# Reshaping a nanobody against a Klebsiella efflux permease

A leucine stands out among the glutamates and glutamines of a helical stretch in our target, a sequence from a Klebsiella efflux RND transporter permease subunit. The binder is a 126-residue nanobody. Every structure and binding effect below is an estimate from structure prediction, and none has been measured.

Target: PNIAQTQVKLIPKAPGMTPEEVESRVITPIEQEMLGIPNQAILRSAAKYAIADITIDFTDGTDIYWARQQVAERLSGVMGDLP

Starting nanobody: QVQLVESGGGLVQAGDSLRLSCAASGRTLDDYTVAWFRQAPGKEREFVAAIIWSDDRKYYADSVRGRFTISKDNAKNTVNLRMNSLKSEDTAIYYCAARESSPRTITFRPEHYQYWGQGTQVTVSS

Numbering runs sequentially along each chain, without an antibody scheme. Each step changes the incumbent, the best nanobody so far, and is judged against it. Try guessing each outcome as you read.

## 1. R57Y/T107M

Arg57 in CDR2 becomes aromatic, and Thr107 in CDR3 becomes longer and greasier. Neither has known contacts, because the starting nanobody cannot be placed reliably on the target.

Should the binder carry R57Y/T107M, its predicted affinity falls. The placement stays uncertain, so contacts offer no explanation. We keep the starting sequence.

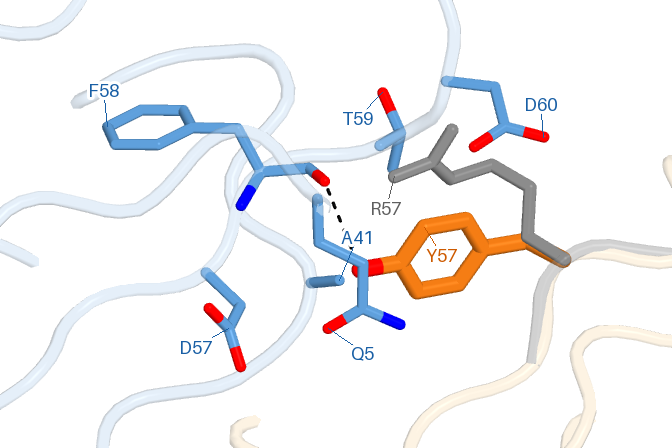
R57Y, with the old binder overlaid on the new pose, shows the old side chain in gray, the new in orange, and target residues including Ala41, Asp57 and Thr59 in blue. Throughout, dashed lines are the polar contacts of just the one model drawn; the text follows the consensus of the predictions, so the two can differ.

## 2. R57S

Now Arg57 alone changes, to a small, neutral serine.

For the R57S variant, the computed strength of binding shrinks, again without a dependable pose. The arginine seems to contribute something, and it stays.

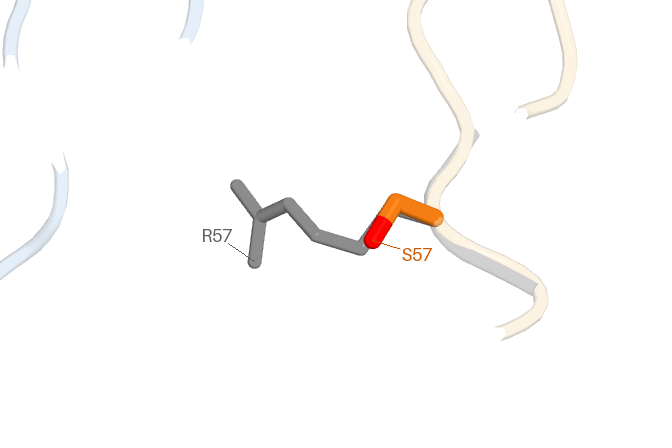
R57S, with the old binder overlaid on the new pose, has no target residue near enough to draw.

## 3. I106L/F108L

Two CDR3 residues with no established contacts, β-branched Ile106 and aromatic Phe108, both become leucine.

With these changes, the modelled grip tightens, and the variant becomes the incumbent. A credible pose appears: Leu106 and Leu108 form backbone hydrogen bonds with the target's Leu43 and Ala41, and Leu108 rests against the target's Leu35 and Gln40. CDR3 seems to pair with a target strand while laying a side chain against the neighboring helix. Either leucine, or both, could be responsible.

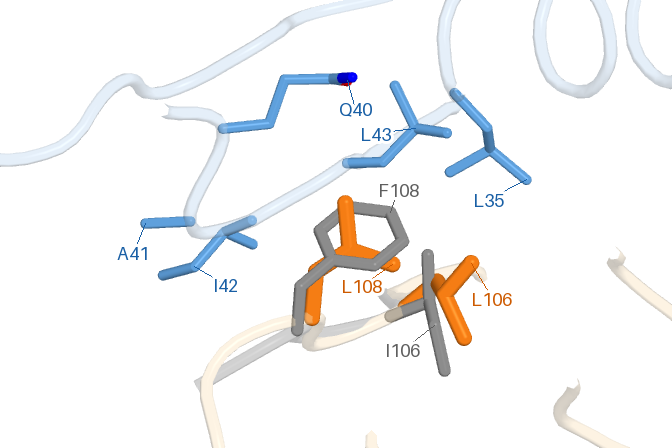
I106L/F108L is shown with target residues Leu35 and Gln40 through Leu43.

## 4. R109Y

Arg109 in CDR3, which lies against the target's Ala41 and Thr59, becomes tyrosine.

The R109Y mutant should bind less avidly than the incumbent, and its pose turns uncertain. A rigid ring may fit poorly where a flexible, charged chain lay. Arg109 stays.

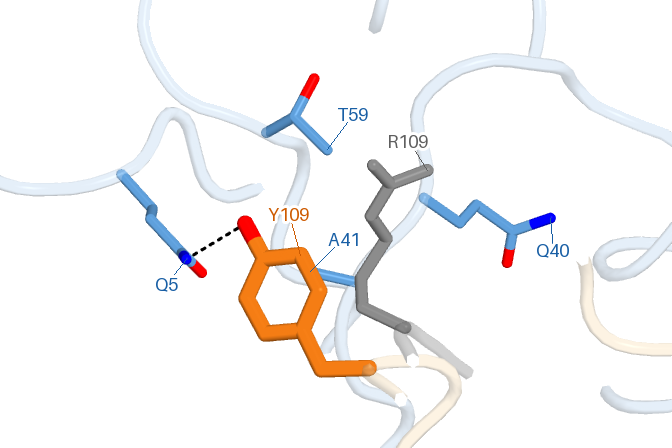
R109Y is shown with the target's Gln5, Gln40, Ala41 and Thr59.

## 5. R104G/T107K

In CDR3, Arg104 touches the target's Ser45 and shares a backbone hydrogen bond with it. Thr107 only grazes the target's Ala41 and Ile42.

In silico, the R104G/T107K variant's affinity improves greatly, and we adopt both changes. Gly104 keeps the backbone bond, Lys107 lies along the target's Ile42, and Leu108 gains contact with the target's Ala41. Glycine may let the loop settle while lysine's long hydrocarbon stem covers the isoleucine, but their shares cannot be separated.

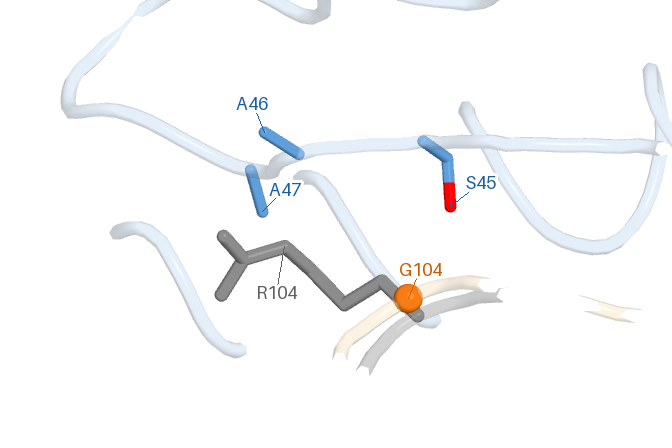
R104G is shown with the target's Ser45, Ala46 and Ala47.

## 6. L106I/R109G

Leu106, which touches the target's Leu43 and bonds to its backbone, returns to isoleucine. Arg109 loses the side chain lying against the target's Ala41 and Thr59.

The predicted grip of this variant loosens sharply, and no reliable pose remains. Branching beside the backbone, lost packing or added flexibility could each unsettle CDR3. Both changes are dropped.

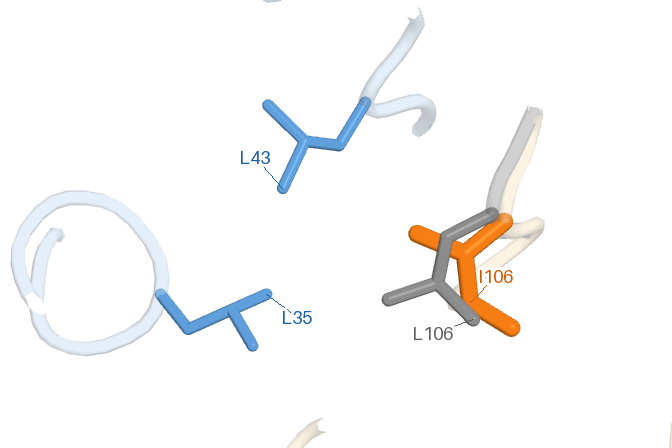
L106I is shown with the target's Leu35 and Leu43.

## 7. D55E/L108I

Asp55 in CDR2 sits near the target's Glu23, a like charge. Leu108 contacts the target's Leu35, Gln40 and Ala41.

Should the binder carry D55E/L108I, its computed affinity holds about steady, so the incumbent remains. Glu55 is still near Glu23. Ile108 keeps leucine's contacts and backbone bond, while Leu106 gains the target's Leu35. An aliphatic side chain of equal size appears tolerable at 108.

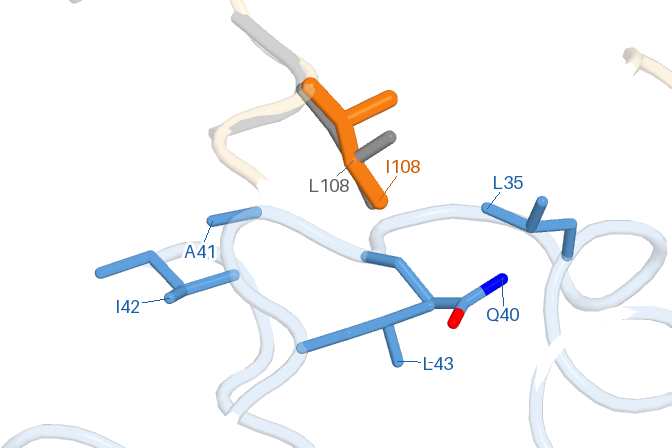
L108I is shown with target residues Leu35 and Gln40 through Leu43.

## 8. K107T/L108F

Lys107, lying on the target's Ile42, and Leu108, bonded to the backbone of the target's Ala41, revert to their starting identities.

For this variant, the predicted strength of binding shrinks greatly. Thr107 hydrogen-bonds to Ala41's backbone but leaves Ile42. Phe108 touches the target's Leu35, Gln40 and Leu43 but loses its backbone bond. Elsewhere, the binder's Phe47 and Tyr59 gain contacts while its Asp62 and Thr105 lose theirs. The ring may shift the whole interface, though threonine could share the blame. We keep neither.

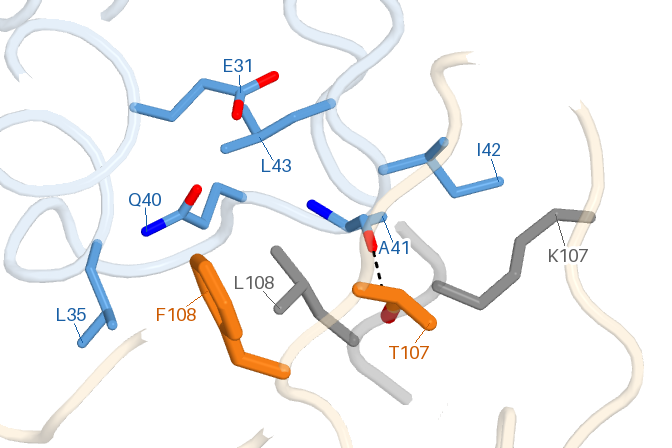
K107T/L108F is shown with target residues including Leu35, Ala41, Ile42 and Leu43.

## 9. D30S

Asp30 in CDR1 has no consistent contact with the target.

The binder is altered by D30S, and its modelled grip stays much as it was. Serine makes no steady contact either, as expected away from the interface. The incumbent stands.

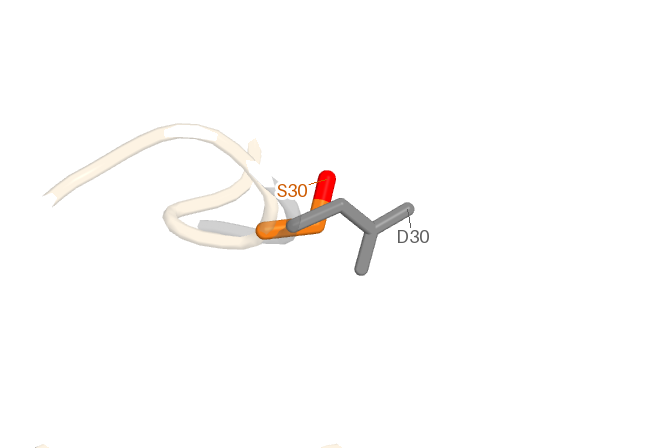
D30S has no target residue near enough to draw.

## 10. K58M/L108R

Lys58 in CDR2 only brushes the target's Gln32. Leu108, nestled against the target's Leu35, Gln40 and Ala41, takes on a positive charge.

The K58M/L108R mutant should bind far less avidly, and it is discarded. It has no trustworthy pose. Forcing a charge against a leucine is the likelier cause, although Met58 is not tested alone.

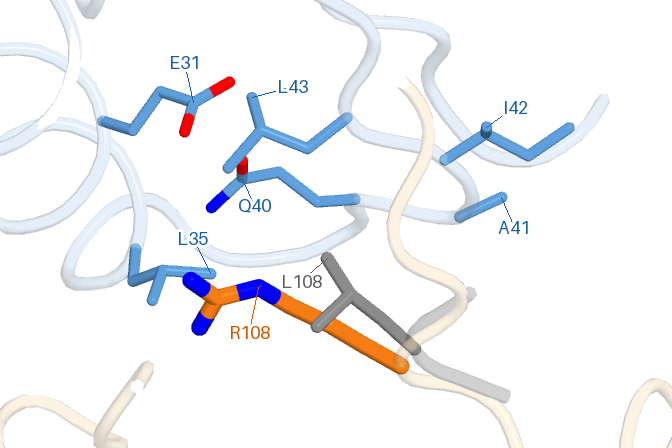
L108R, overlaid on the earlier pose, is shown with target residues including Glu31, Leu35, Gln40 and Ala41.

## 11. D55L/L108Q

Asp55, near the target's Glu23, becomes hydrophobic, while Leu108, against the target's Leu35, becomes polar but uncharged.

In silico, affinity declines steeply and the pose is lost, so neither change survives. Glutamine's amide may lack hydrogen-bond partners in a spot that suits leucine, though Leu55 could also contribute.

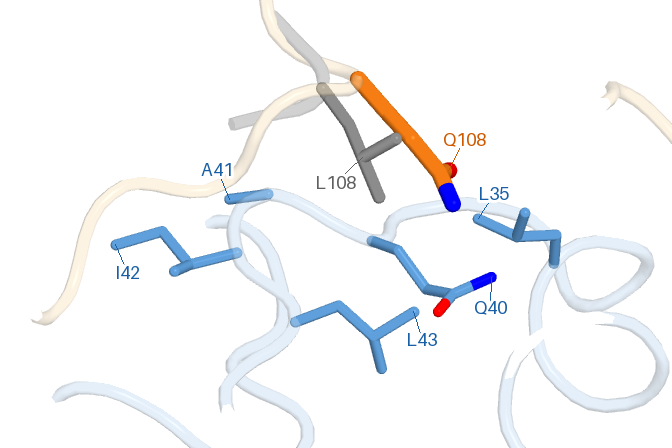
L108Q, overlaid on the earlier pose, is shown with target residues Leu35 and Gln40 through Leu43.

## 12. Y59I/T105E

Tyr59 in CDR2 touches the target's Glu31 and Leu35 and hydrogen-bonds to that glutamate. Thr105 in CDR3 rests on the target's Arg44.

The computed grip of the Y59I/T105E variant loosens greatly, and the incumbent stays. Glu105 forms a salt bridge with Arg44, while Ile59 touches the target's Gln32 and Leu35 but leaves Glu31. Losing that contact may hurt, or glutamate may suit the paired strand poorly. A new salt bridge does not guarantee a gain.

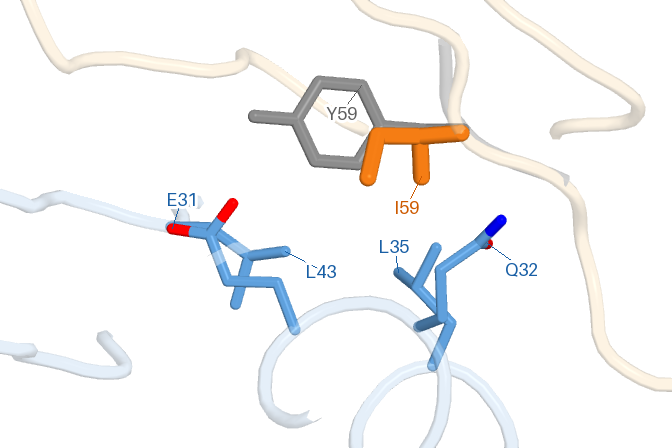
Y59I is shown with the target's Glu31, Gln32, Leu35 and Leu43.

## 13. D55G/L108V

Both side chains shrink: Asp55 near the target's Glu23, and Leu108 against the target's Leu35, Gln40 and Ala41.

Should the binder carry D55G/L108V, its predicted affinity falls, and we keep neither. Gly55 removes the like-charge pairing. Val108 retains its backbone bond but no longer reaches Leu35, which Leu106 now touches. Valine is plausibly too short, though glycine may also slacken CDR2.

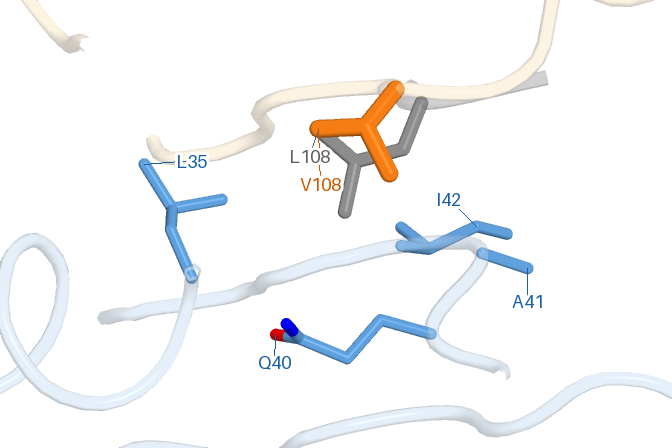
L108V is shown with the target's Leu35, Gln40, Ala41 and Ile42.

## 14. G104R/L108F

Gly104 and Leu108, bonded to the backbones of the target's Ser45 and Ala41, regain their bulky starting side chains.

For this variant, the modelled strength of binding shrinks drastically, and it is rejected. No dependable pose remains. Each residue has appeared in a well-placed design before, so their combined bulk may be what disrupts the pairing.

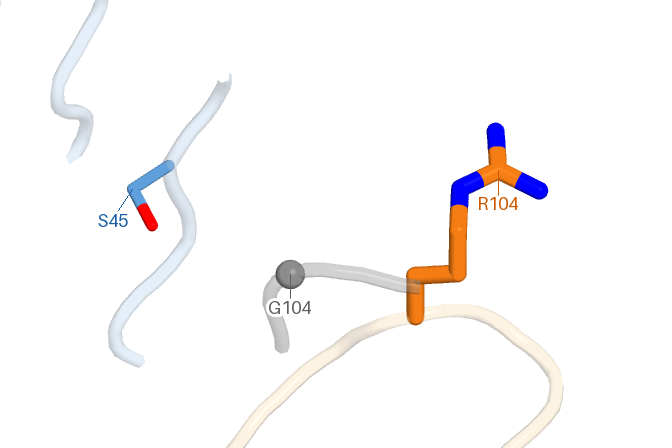
G104R, overlaid on the earlier pose, is shown with the target's Ser45.

## 15. D55E

Asp55, close to the target's Glu23, grows by one methylene and keeps its charge.

The binder's predicted grip is thereby tightened, making this the new incumbent. Glu55 has no steady target contact, and Tyr59 gains the target's Leu43. The longer chain may let the carboxylate swing away from Glu23. That did not happen alongside Ile108 in step 7, so isoleucine may have masked the benefit.

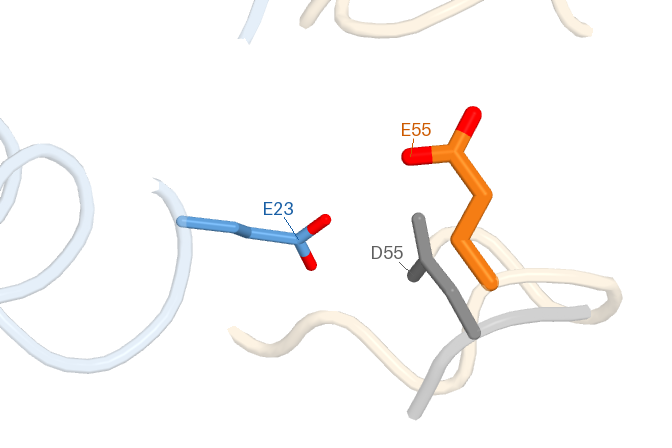
D55E is shown with the target's Glu23.

## 16. Y59E/R109H

Tyr59 now contacts the target's Glu31, Leu35 and Leu43, and Arg109 touches the target's Ala41.

The Y59E/R109H mutant should bind much less avidly, so both changes are dropped. Its placement is unreliable. Glu59 would set a negative charge beside Glu31 and two leucines, while histidine may fit poorly at 109, as tyrosine seemed to.

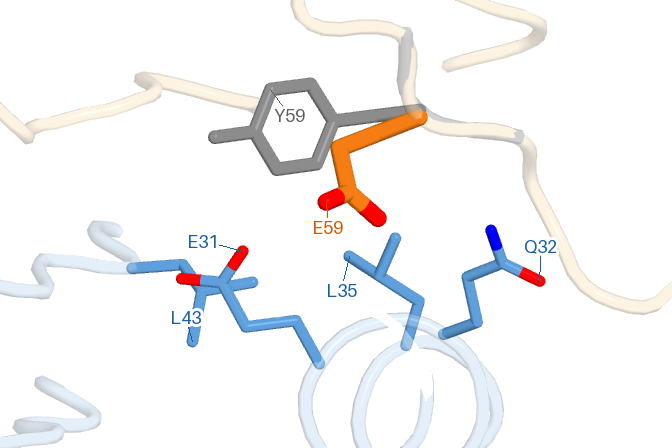
Y59E, overlaid on the earlier pose, is shown with the target's Glu31, Gln32, Leu35 and Leu43.

## 17. R57K/Y59L

Arg57 forms salt bridges with the target's Glu23 and Glu31 and a hydrogen bond with its Ser45. Tyr59 covers the target's Glu31, Leu35 and Leu43.

In silico, this variant's affinity is about on par with the incumbent, which we retain. Lys57 keeps both salt bridges without the Ser45 bond. Leu59 touches the target's Glu31, Gln32 and Leu35, and Leu106 takes over the Leu43 contact. The binder's Arg65 loses a hydrogen bond to Gln32's backbone. Preserving charge at 57 and hydrophobic cover at 59 seems sufficient.

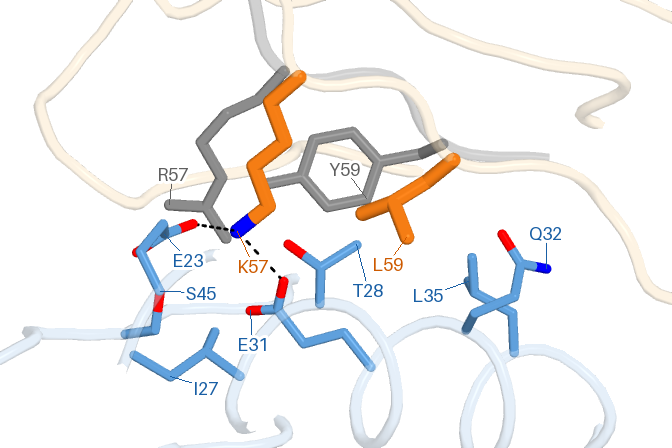
R57K/Y59L is shown with target residues including Glu23, Glu31, Gln32, Leu35 and Ser45.

## What this target wants

The best design comes from step 15 and carries D55E/R104G/I106L/T107K/F108L. It has a confidently modelled interface and is predicted to bind far better than the start.

Final nanobody: QVQLVESGGGLVQAGDSLRLSCAASGRTLDDYTVAWFRQAPGKEREFVAAIIWSEDRKYYADSVRGRFTISKDNAKNTVNLRMNSLKSEDTAIYYCAARESSPGTLKLRPEHYQYWGQGTQVTVSS

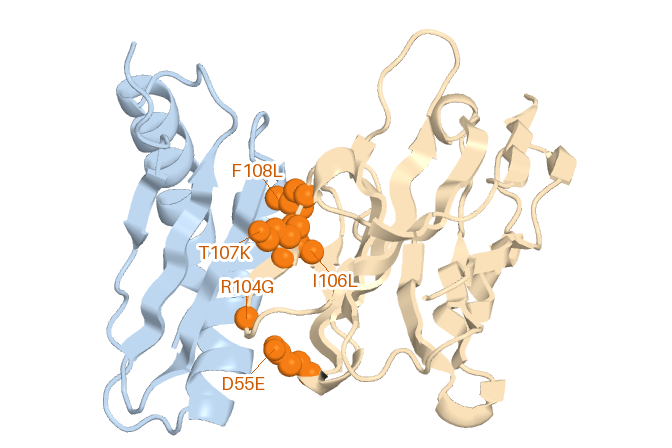
The final complex shows the target in pale blue, the binder in pale orange, and side chains differing from the start as orange spheres.

The predictions favor a CDR3 that pairs with the target's strand, through backbone bonds from Gly104, Leu106 and Leu108 to Ser45, Leu43 and Ala41 respectively. The two binder leucines cover the target's Leu35, while Thr105, Lys107 and Arg109 rest on its Arg44, Ile42 and Ala41.

Around this core, they favor positive charge at binder position 57, facing the target's Glu23 and Glu31, and tyrosine or perhaps leucine at 59. Glutamate is preferred to aspartate at 55. The framework contributes too, with Arg65 forming a salt bridge to the target's Glu33 and Asp62 touching its Gly36.

The predictions argue against aromatic, polar, charged or shorter side chains at 108, acid at 59, and replacing Arg109, although most of that evidence comes from paired changes. Above all, they favor a leucine-sized aliphatic side chain at 108 that reaches the target's Leu35 while leaving the backbone pairing intact.